A tyrosine sits in a loop of bacterial 7,8-dihydroneopterin aldolase, an enzyme of folate synthesis and our target. Two glutamines follow it, and the site also takes in a second loop, where an isoleucine and a phenylalanine lie between acidic residues.

Target sequence: MLEYTIILTNLSLNMEIGVYQQEHGVKQEVLVSVKAKVQLPNPHIEDNIDNVLNYATIKNQIEAIAAKGHIHLVESFADMILSKCMEDKRIKEMRVRVEKTEIFDNAEKVGVEFKRRQA

The binder, a nanobody, starts as: QVQLQESGGGLVQAGGSLRLSCAASGNIFSINIMGWYRQAPGKERELVASIGSRGRTRYADSVKGRFTISRDNAKNTVYLQMNSLKPEDTAVYYCAAWVPRGGPPKSIDDLFKPYWGQGTQVTVSS

Modelled complex:
């Protein structure tokens, strides 16, 4: 059995997010960070991409969710990411952090972090 | 109950300068971020520049070095100095202000409510 963590740090997205109607059609920077604990039954990687989980899939799924349309809450965005990525049962636990960078003048970013385990 | 009034738009030759102003009025205790957005026909509204109450600025890459945002907190007024104007700067320019929501917020997504001005036309001729 092979166990490892996929790490994606500060993926920068320009996306529509926010609760007010005045924010529709207007994009802002959102940072997404992920730690996904993967468990594979075959411990032998053999320098072969088919023997590991493709981390580009996680990045692409996040980008696709952001591009679908306006999202109201950072919590909803984090929940959507968890739900989509964890359809792959090889991901046993996933931590997703979603942060806005344009909220406070004196803070670099503010956001939420969700953690979910497979049942 | 916040109104934003832009001024200073108009027609200018390429290489010229304009200065936009936007004053916020109404029942305002404070304003967080003020900024300028622009929208050309058939395009999305895009951020041009923004400035926080403590002076932290952001600029679109396309205007860095040419445009300068500033604000006067006592007057609730934001300014955009636009130098070295190009025909691609032609757009309606909108002022925005992010005002604290009255009452306790429930999430980071409702801390500040945005208000928009009516827009001012900037036209840069070649």
């Amino acid at each position: 059995m092979l166990e490892y963590t996929i790490i994606l740090t500060n993926l920068s997205l320009n996306m529509e997010i926010g609760v007010y109607q005045q924010e529709h059609g207007v994009k802002q920077e959102v940072l997404v960070s992920v730690k996904a604990k993967v468990q594979l039954p075959n411990p032998h990687i053999e320098d072969n991409i088919d023997n590991v989980l493709n981390y580009a899939t996680i990045k692409n799924q996040i980008e696709a969710i952001a591009a679908k349309g306006h999202i109201h809450l950072v919590e909803s965005f984090a929940d959507m990411i968890l739900s989509k990525c964890m359809e792959d049962k090889r991901i046993k636990e996933m931590r997703v952090r979603v942060e806005k960078t344009e909220i406070f003048d004196n803070a670099e970013k503010v956001g939420v972090e969700f953690k979910r385990r497979q049942a | 109950q916040v109104q934003l009034q832009e001024s200073g738009g108009g027609l200018v030759q390429a290489g010229g300068s304009l200065r936009l102003s936007c004053a916020a009025s109404g029942n305002i205790f404070s304003i967080n971020i003020m900024g300028w957005y622009r929208q050309a026909p058939g395009k999305e509204r895009e951020l041009v520049a923004s400035i926080g109450s403590r002076g932290r600025t952001r600029y679109a890459d396309s205007v860095k070095g040419r445009f300068t945002i500033s604000r006067d907190n006592a007057k609730n007024t934001v300014y955009l100095q636009m130098n070295s104007l190009k025909p691609e700067d032609t757009a309606v320019y909108y002022c925005a202000a992010w005002v604290p929501r009255g009452g306790p917020p429930k999430s980071i997504d409702d801390l500040f409510k945005p208000y928009w001005g009516q827009g001012t036309q900037v036209t840069v001729s070649s």

Every structure and binding effect here is computed, and none is measured. Residues are numbered sequentially along each chain, without an antibody numbering scheme.

At the outset, the binder's CDR2 loop hydrogen bonds through its backbone to the target's Asp105. Its long CDR3 loop covers the target's Tyr20, Ile103 and Phe104 and reaches Leu73 and Val74. Each new design is made from the best so far, called the working design.

The first design has serine in place of Gly52, in CDR2, and predicted affinity falls. The glycine only grazes the target's Asp105, and with serine the binder has no reliable modelled position. A small polar group may suit this spot poorly, though the contacts cannot say why. Glycine stays.

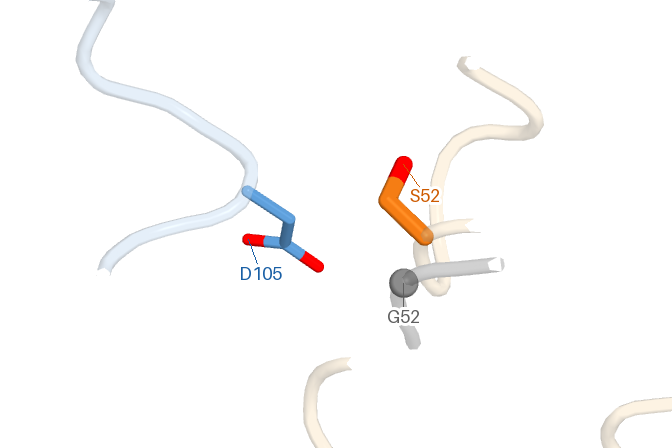
Serine in place of Gly52 beside the target's Asp105, with the old residue gray, the new one orange and target residues blue. These views use one predicted model apiece and draw its polar contacts as dashes; the description keeps to bonds found in a majority of the models.

Next come lysine in place of Ile33 in CDR1 and, in CDR3, tyrosine in place of Asp110 and glutamate in place of Pro114. Together they are predicted to improve binding. Lys33 hydrogen bonds to the backbone of the target's Glu102, which isoleucine only brushed. Tyr110 gives up the aspartate's contacts with the target's Tyr20 to lie against hydrophobic Val19 and Leu73. Glu114 rests on the Tyr20 loop as proline did, but adds hydrogen bonds to the target backbone at Gln21 and Gln22. Any of these could contribute, and all three enter the working design.

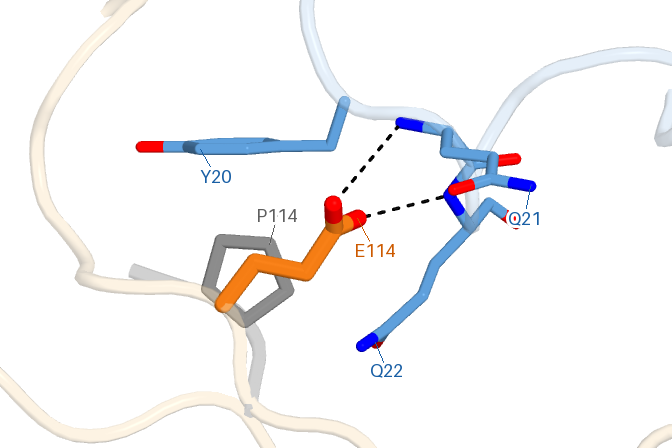
Glutamate in place of Pro114 by the target's Tyr20, Gln21 and Gln22, with the old binder laid onto the new pose.

With tyrosine in place of Trp98, aspartate in place of Tyr110 and proline in place of Glu114, all in CDR3, computed binding is about the same. The binder shifts, and the restored residues resume their original contacts. Trp98 lay against the target's Tyr20, Glu23 and Ile103 and hydrogen bonded to Gln22, whereas Tyr98 finds no lasting partner. The contacts do not explain why these losses cost so little. The working design is kept.

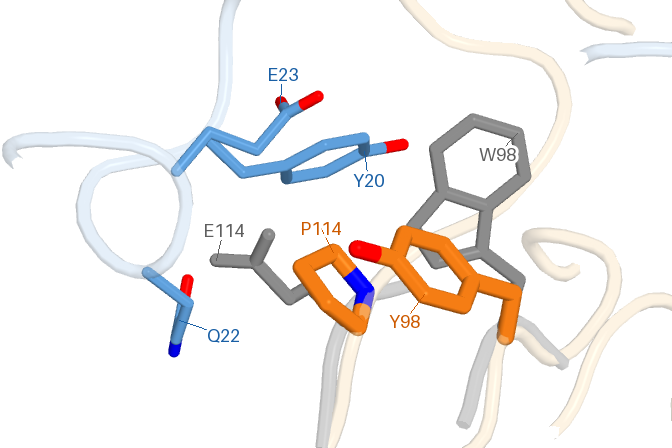
Proline in place of Glu114 and tyrosine in place of Trp98 near the target's Tyr20, Gln22 and Glu23, with the old binder laid onto the new pose.

Another design combines lysine in place of Arg58, leucine in place of Trp98 and serine in place of Asp109, and predicted affinity rises. In CDR2, Lys58 preserves the salt bridge to the target's Glu102 and the bond to Lys27's backbone. The smaller Leu98 sits against the target's Tyr20 and Gln22. Ser109, in CDR3, trades contacts with the target's Leu73 and Val74 for a hydrogen bond to Glu75, which the binder's Ser107 now bonds to as well. All three substitutions are carried forward, their separate effects unresolved.

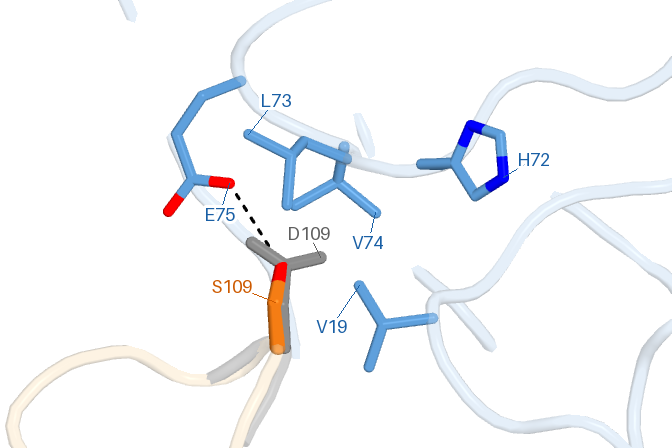
Serine in place of Asp109 among the target's Leu73, Val74 and Glu75.

Alanine in place of Leu111 and serine in place of Phe112 are predicted to impair binding severely. Both original CDR3 side chains lie on the target's Phe104, and Phe112 also meets Tyr20 and Ile103. The smaller pair yields no dependable complex, plausibly because too little hydrophobic surface remains to cover that patch. Neither is kept.

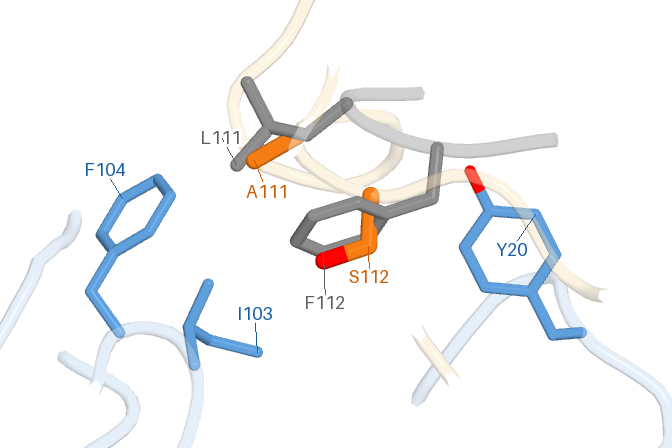
Serine in place of Phe112 and alanine in place of Leu111, with the target's Tyr20, Ile103 and Phe104.

With phenylalanine in place of Ala96, at the base of CDR3, computed binding goes down sharply. Either side chain touches the target's Gln22, but the binder's Ala97 now loses its backbone bond to that glutamine, Glu114 stops resting on it, and Lys33 loses its bond to the target's Glu102. The bulky ring probably disturbs the surrounding fit, despite a new bond from framework Tyr37 to the target's His24. Alanine stays.

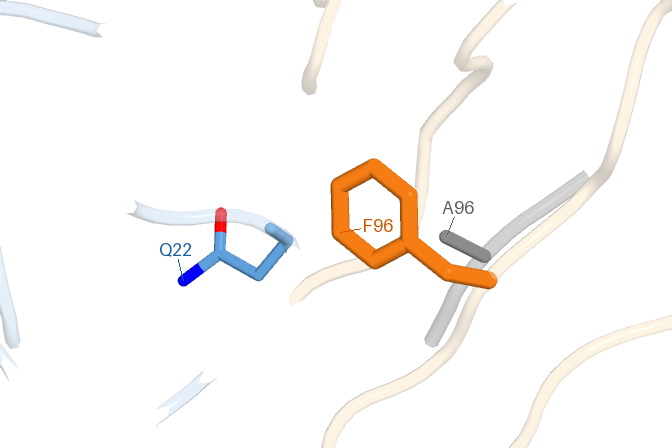
Phenylalanine in place of Ala96 next to the target's Gln22.

The next design carries threonine in place of Ser53, aspartate in place of Leu98 and tyrosine in place of Phe112. Predicted affinity decreases greatly. Ser53 bonded through its backbone to the target's Asp105, while Leu98 and Phe112 both lay against the target's Tyr20. The variant cannot be placed with confidence, so it is only an inference that a charge and a hydroxyl are unwelcome in those nonpolar contacts. It is set aside.

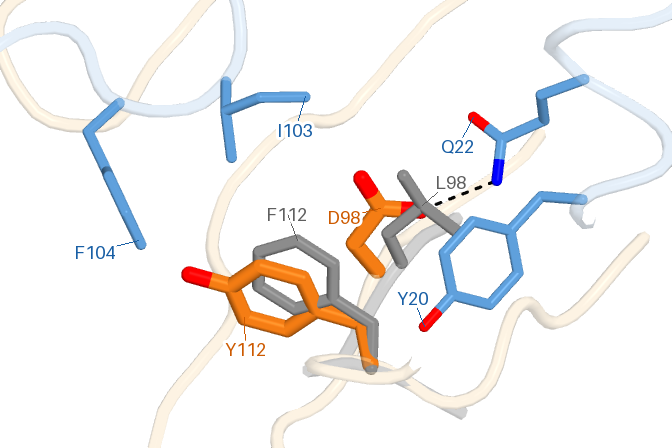
Tyrosine in place of Phe112 and aspartate in place of Leu98, with the target's Tyr20, Gln22, Ile103 and Phe104.

Aspartate in place of Ser109 restores the starting residue, and predicted affinity increases. The binder's bonds from Ser109 and Ser107 to the target's Glu75 disappear, while Asp109 again lies against the target's Leu73 and bonds to Val74's backbone. That fit apparently outweighs having a negative charge near Glu75. Aspartate joins the working design, which shows that the earlier gain belongs to Lys58, Leu98 or both.

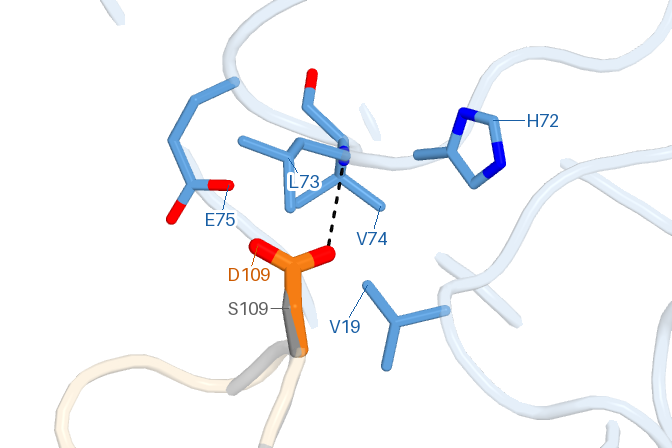
Aspartate in place of Ser109 among the target's Leu73, Val74 and Glu75.

With arginine in place of Ser53, tyrosine in place of Leu111 and phenylalanine in place of Glu114, predicted affinity falls steeply. No trustworthy complex emerges, leaving only the old contacts as clues. Leu111 fitted against the target's Phe104, where tyrosine may be too large, and phenylalanine has no polar side chain to support Glu114's hydrogen bonding around the target's Gln21 and Gln22. The working design stands.

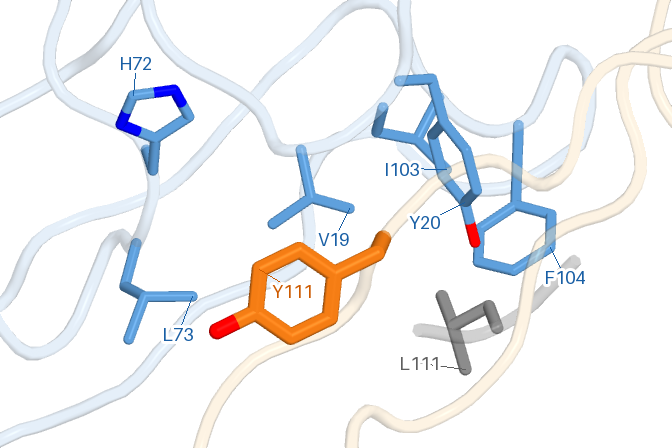
Tyrosine in place of Leu111 near the target's Tyr20, Leu73 and Phe104, with the variant laid onto the earlier pose.

Glutamine in place of Leu98, alanine in place of Asp109 and isoleucine in place of Leu111 send computed binding far down. Gln98 leaves the target's Tyr20 and merely skims Gln22. Ala109 contacts the target's Val19 and Tyr20 instead of Leu73 and Val74, and the binder's Tyr110 loses Leu73 too. Ile111 keeps leucine's contacts, so suspicion leans toward the other two substitutions. None is retained.

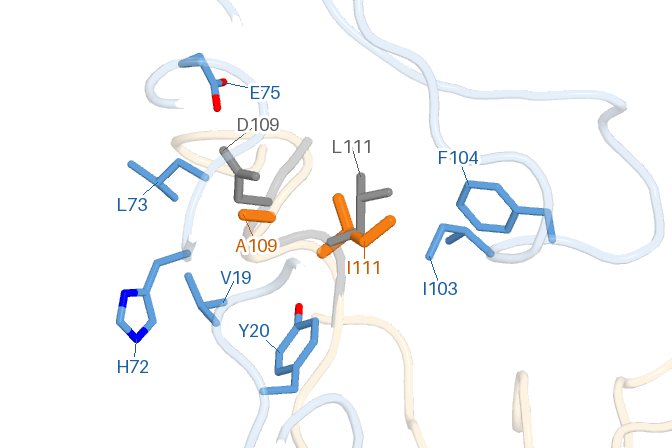
Alanine in place of Asp109 and isoleucine in place of Leu111, near the target's Val19, Tyr20, Leu73 and Phe104.

A design with glutamine in place of Arg54, serine in place of Leu98 and asparagine in place of Glu114 is predicted to impair binding greatly. Arg54, in CDR2, lay along the target's Asp105 and Asn106, and the other two covered the target's Tyr20 and Gln22. Shortening all three may loosen the hold on both loops, though there is no credible new structure to check. The design is dropped.

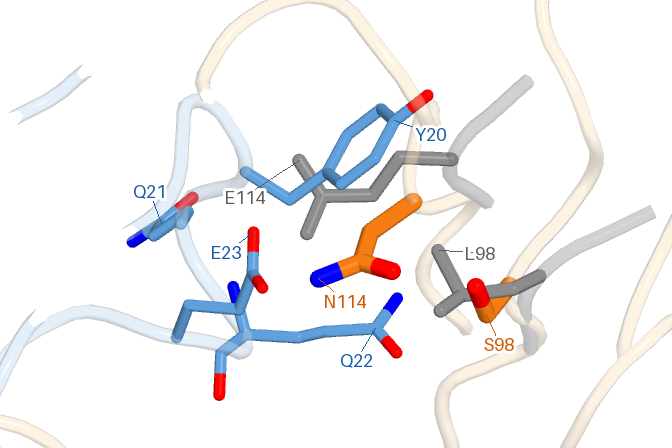
Asparagine in place of Glu114 and serine in place of Leu98 by the target's Tyr20 to Glu23, with the variant laid onto the earlier pose.

Leucine in place of Pro100, in CDR3, leaves predicted affinity essentially unchanged. Proline has no consistent contact with the target, and leucine just reaches the target's Phe104, probably burying too little surface to matter. Proline stays.

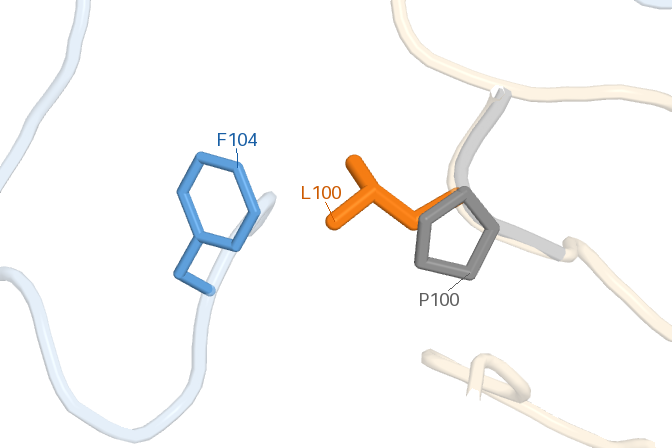
Leucine in place of Pro100 near the target's Phe104.

With threonine in place of Asn32, lysine in place of Ser53 and lysine in place of Ser107, one in each CDR, computed binding goes down markedly. Thr32 lacks asparagine's hydrogen bond to the backbone of the target's Ile103. Lys53 keeps the backbone bond to the target's Asp105, and position 107 remains peripheral. Elsewhere, the binder's Arg56 loses its bond to Asp105, while Leu98 and Ile108 come off the target's Tyr20 and Val74, respectively. This suggests a widely loosened fit, and the substitutions are discarded.

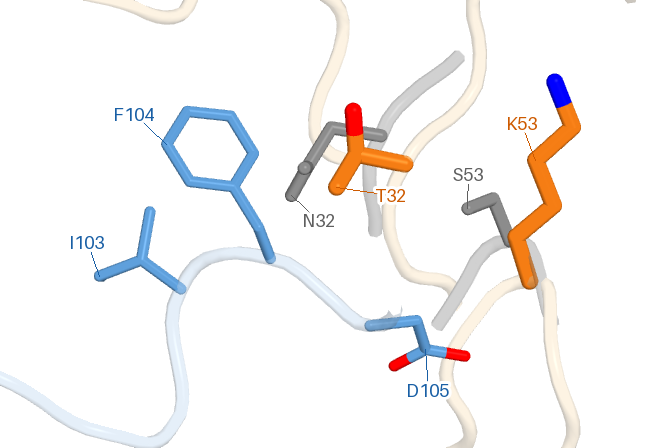
Threonine in place of Asn32 and lysine in place of Ser53, with the target's Ile103, Phe104 and Asp105.

With leucine in place of Gly52 and arginine in place of Ser53, computed binding goes up. Leu52 settles against the target's Phe104 and Asp105, where glycine made almost no contact. Arg53 gives up serine's backbone bond to Asp105, and at the target's Glu102 the binder loses Lys33's bond but gains contact through Arg56. Added nonpolar packing is a plausible cause, consistent with serine's poor showing at 52, but leucine is never tested alone. Both are kept.

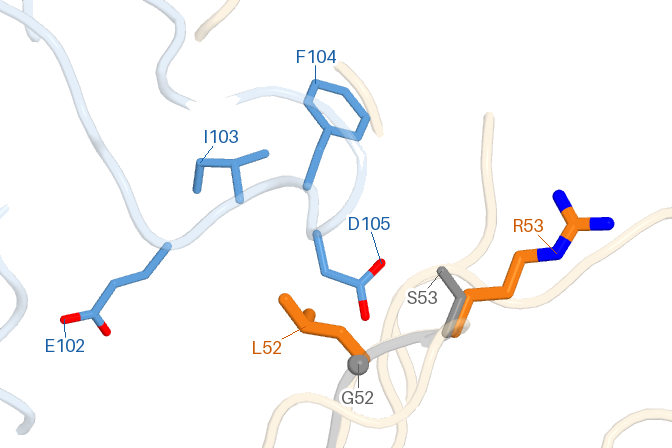
Leucine in place of Gly52 and arginine in place of Ser53, beside the target's Glu102 to Asp105.

Given lysine in place of Asp109 and proline in place of Leu111, predicted affinity decreases sharply. Lysine might seem a natural partner for the target's Glu75, yet it makes no stable contact and forfeits those with Leu73 and Val74. Pro111 still touches the target's Phe104 but loses the backbone bond to Tyr20, perhaps because proline has no amide hydrogen. The binder's Arg54 and Gly55 also lose their bonds to the target's Asp105, although Arg53 gains a salt bridge there. Neither substitution is adopted.

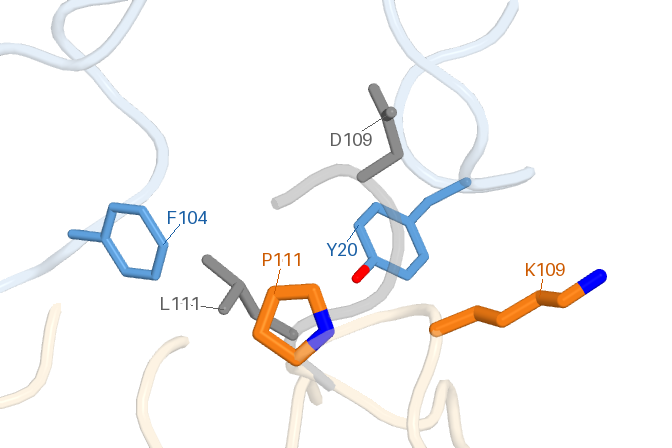
Lysine in place of Asp109 and proline in place of Leu111 near the target's Tyr20 and Phe104, with the old binder laid onto the new pose.

The best design overall therefore differs from the start by Lys33, Leu52, Arg53, Lys58, Leu98, Tyr110 and Glu114. Its predicted binding is far better, and its interface is modelled with confidence.

Final sequence: QVQLQESGGGLVQAGGSLRLSCAASGNIFSINKMGWYRQAPGKERELVASILRRGRTKYADSVKGRFTISRDNAKNTVYLQMNSLKPEDTAVYYCAALVPRGGPPKSIDYLFKEYWGQGTQVTVSS

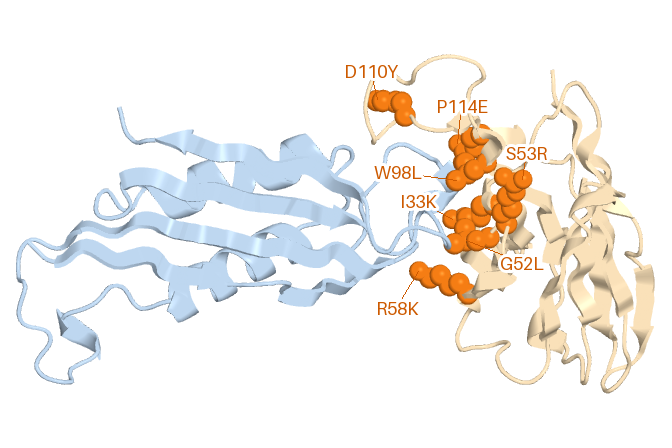
The final complex, with the target pale blue, the binder pale orange and side chains that differ from the start as orange spheres.

Against this target, the predictions favor a binder that covers Tyr20, Ile103 and Phe104 with hydrophobic side chains: its own Leu98, Leu111, Phe112 and probably Leu52. The binder's Ile108 and Tyr110 extend that cover to the target's Val74 and Leu73.

Around this core they favor polar groups that reach the target's backbone, namely Asn32, Glu114 and Asp109, the last preferred to serine despite its acidic neighbor. The backbone of binder residues 54 to 56 holds the target's Asp105, and a positive side chain at 58 pairs with the target's Glu102.

They argue against a bulky ring at binder position 96 and serine at 52, each tested alone. On the less direct evidence of combined substitutions, they also disfavor shrinking 111 and 112, putting small or mid-sized polar residues at 98, and using lysine at 109 with proline at 111.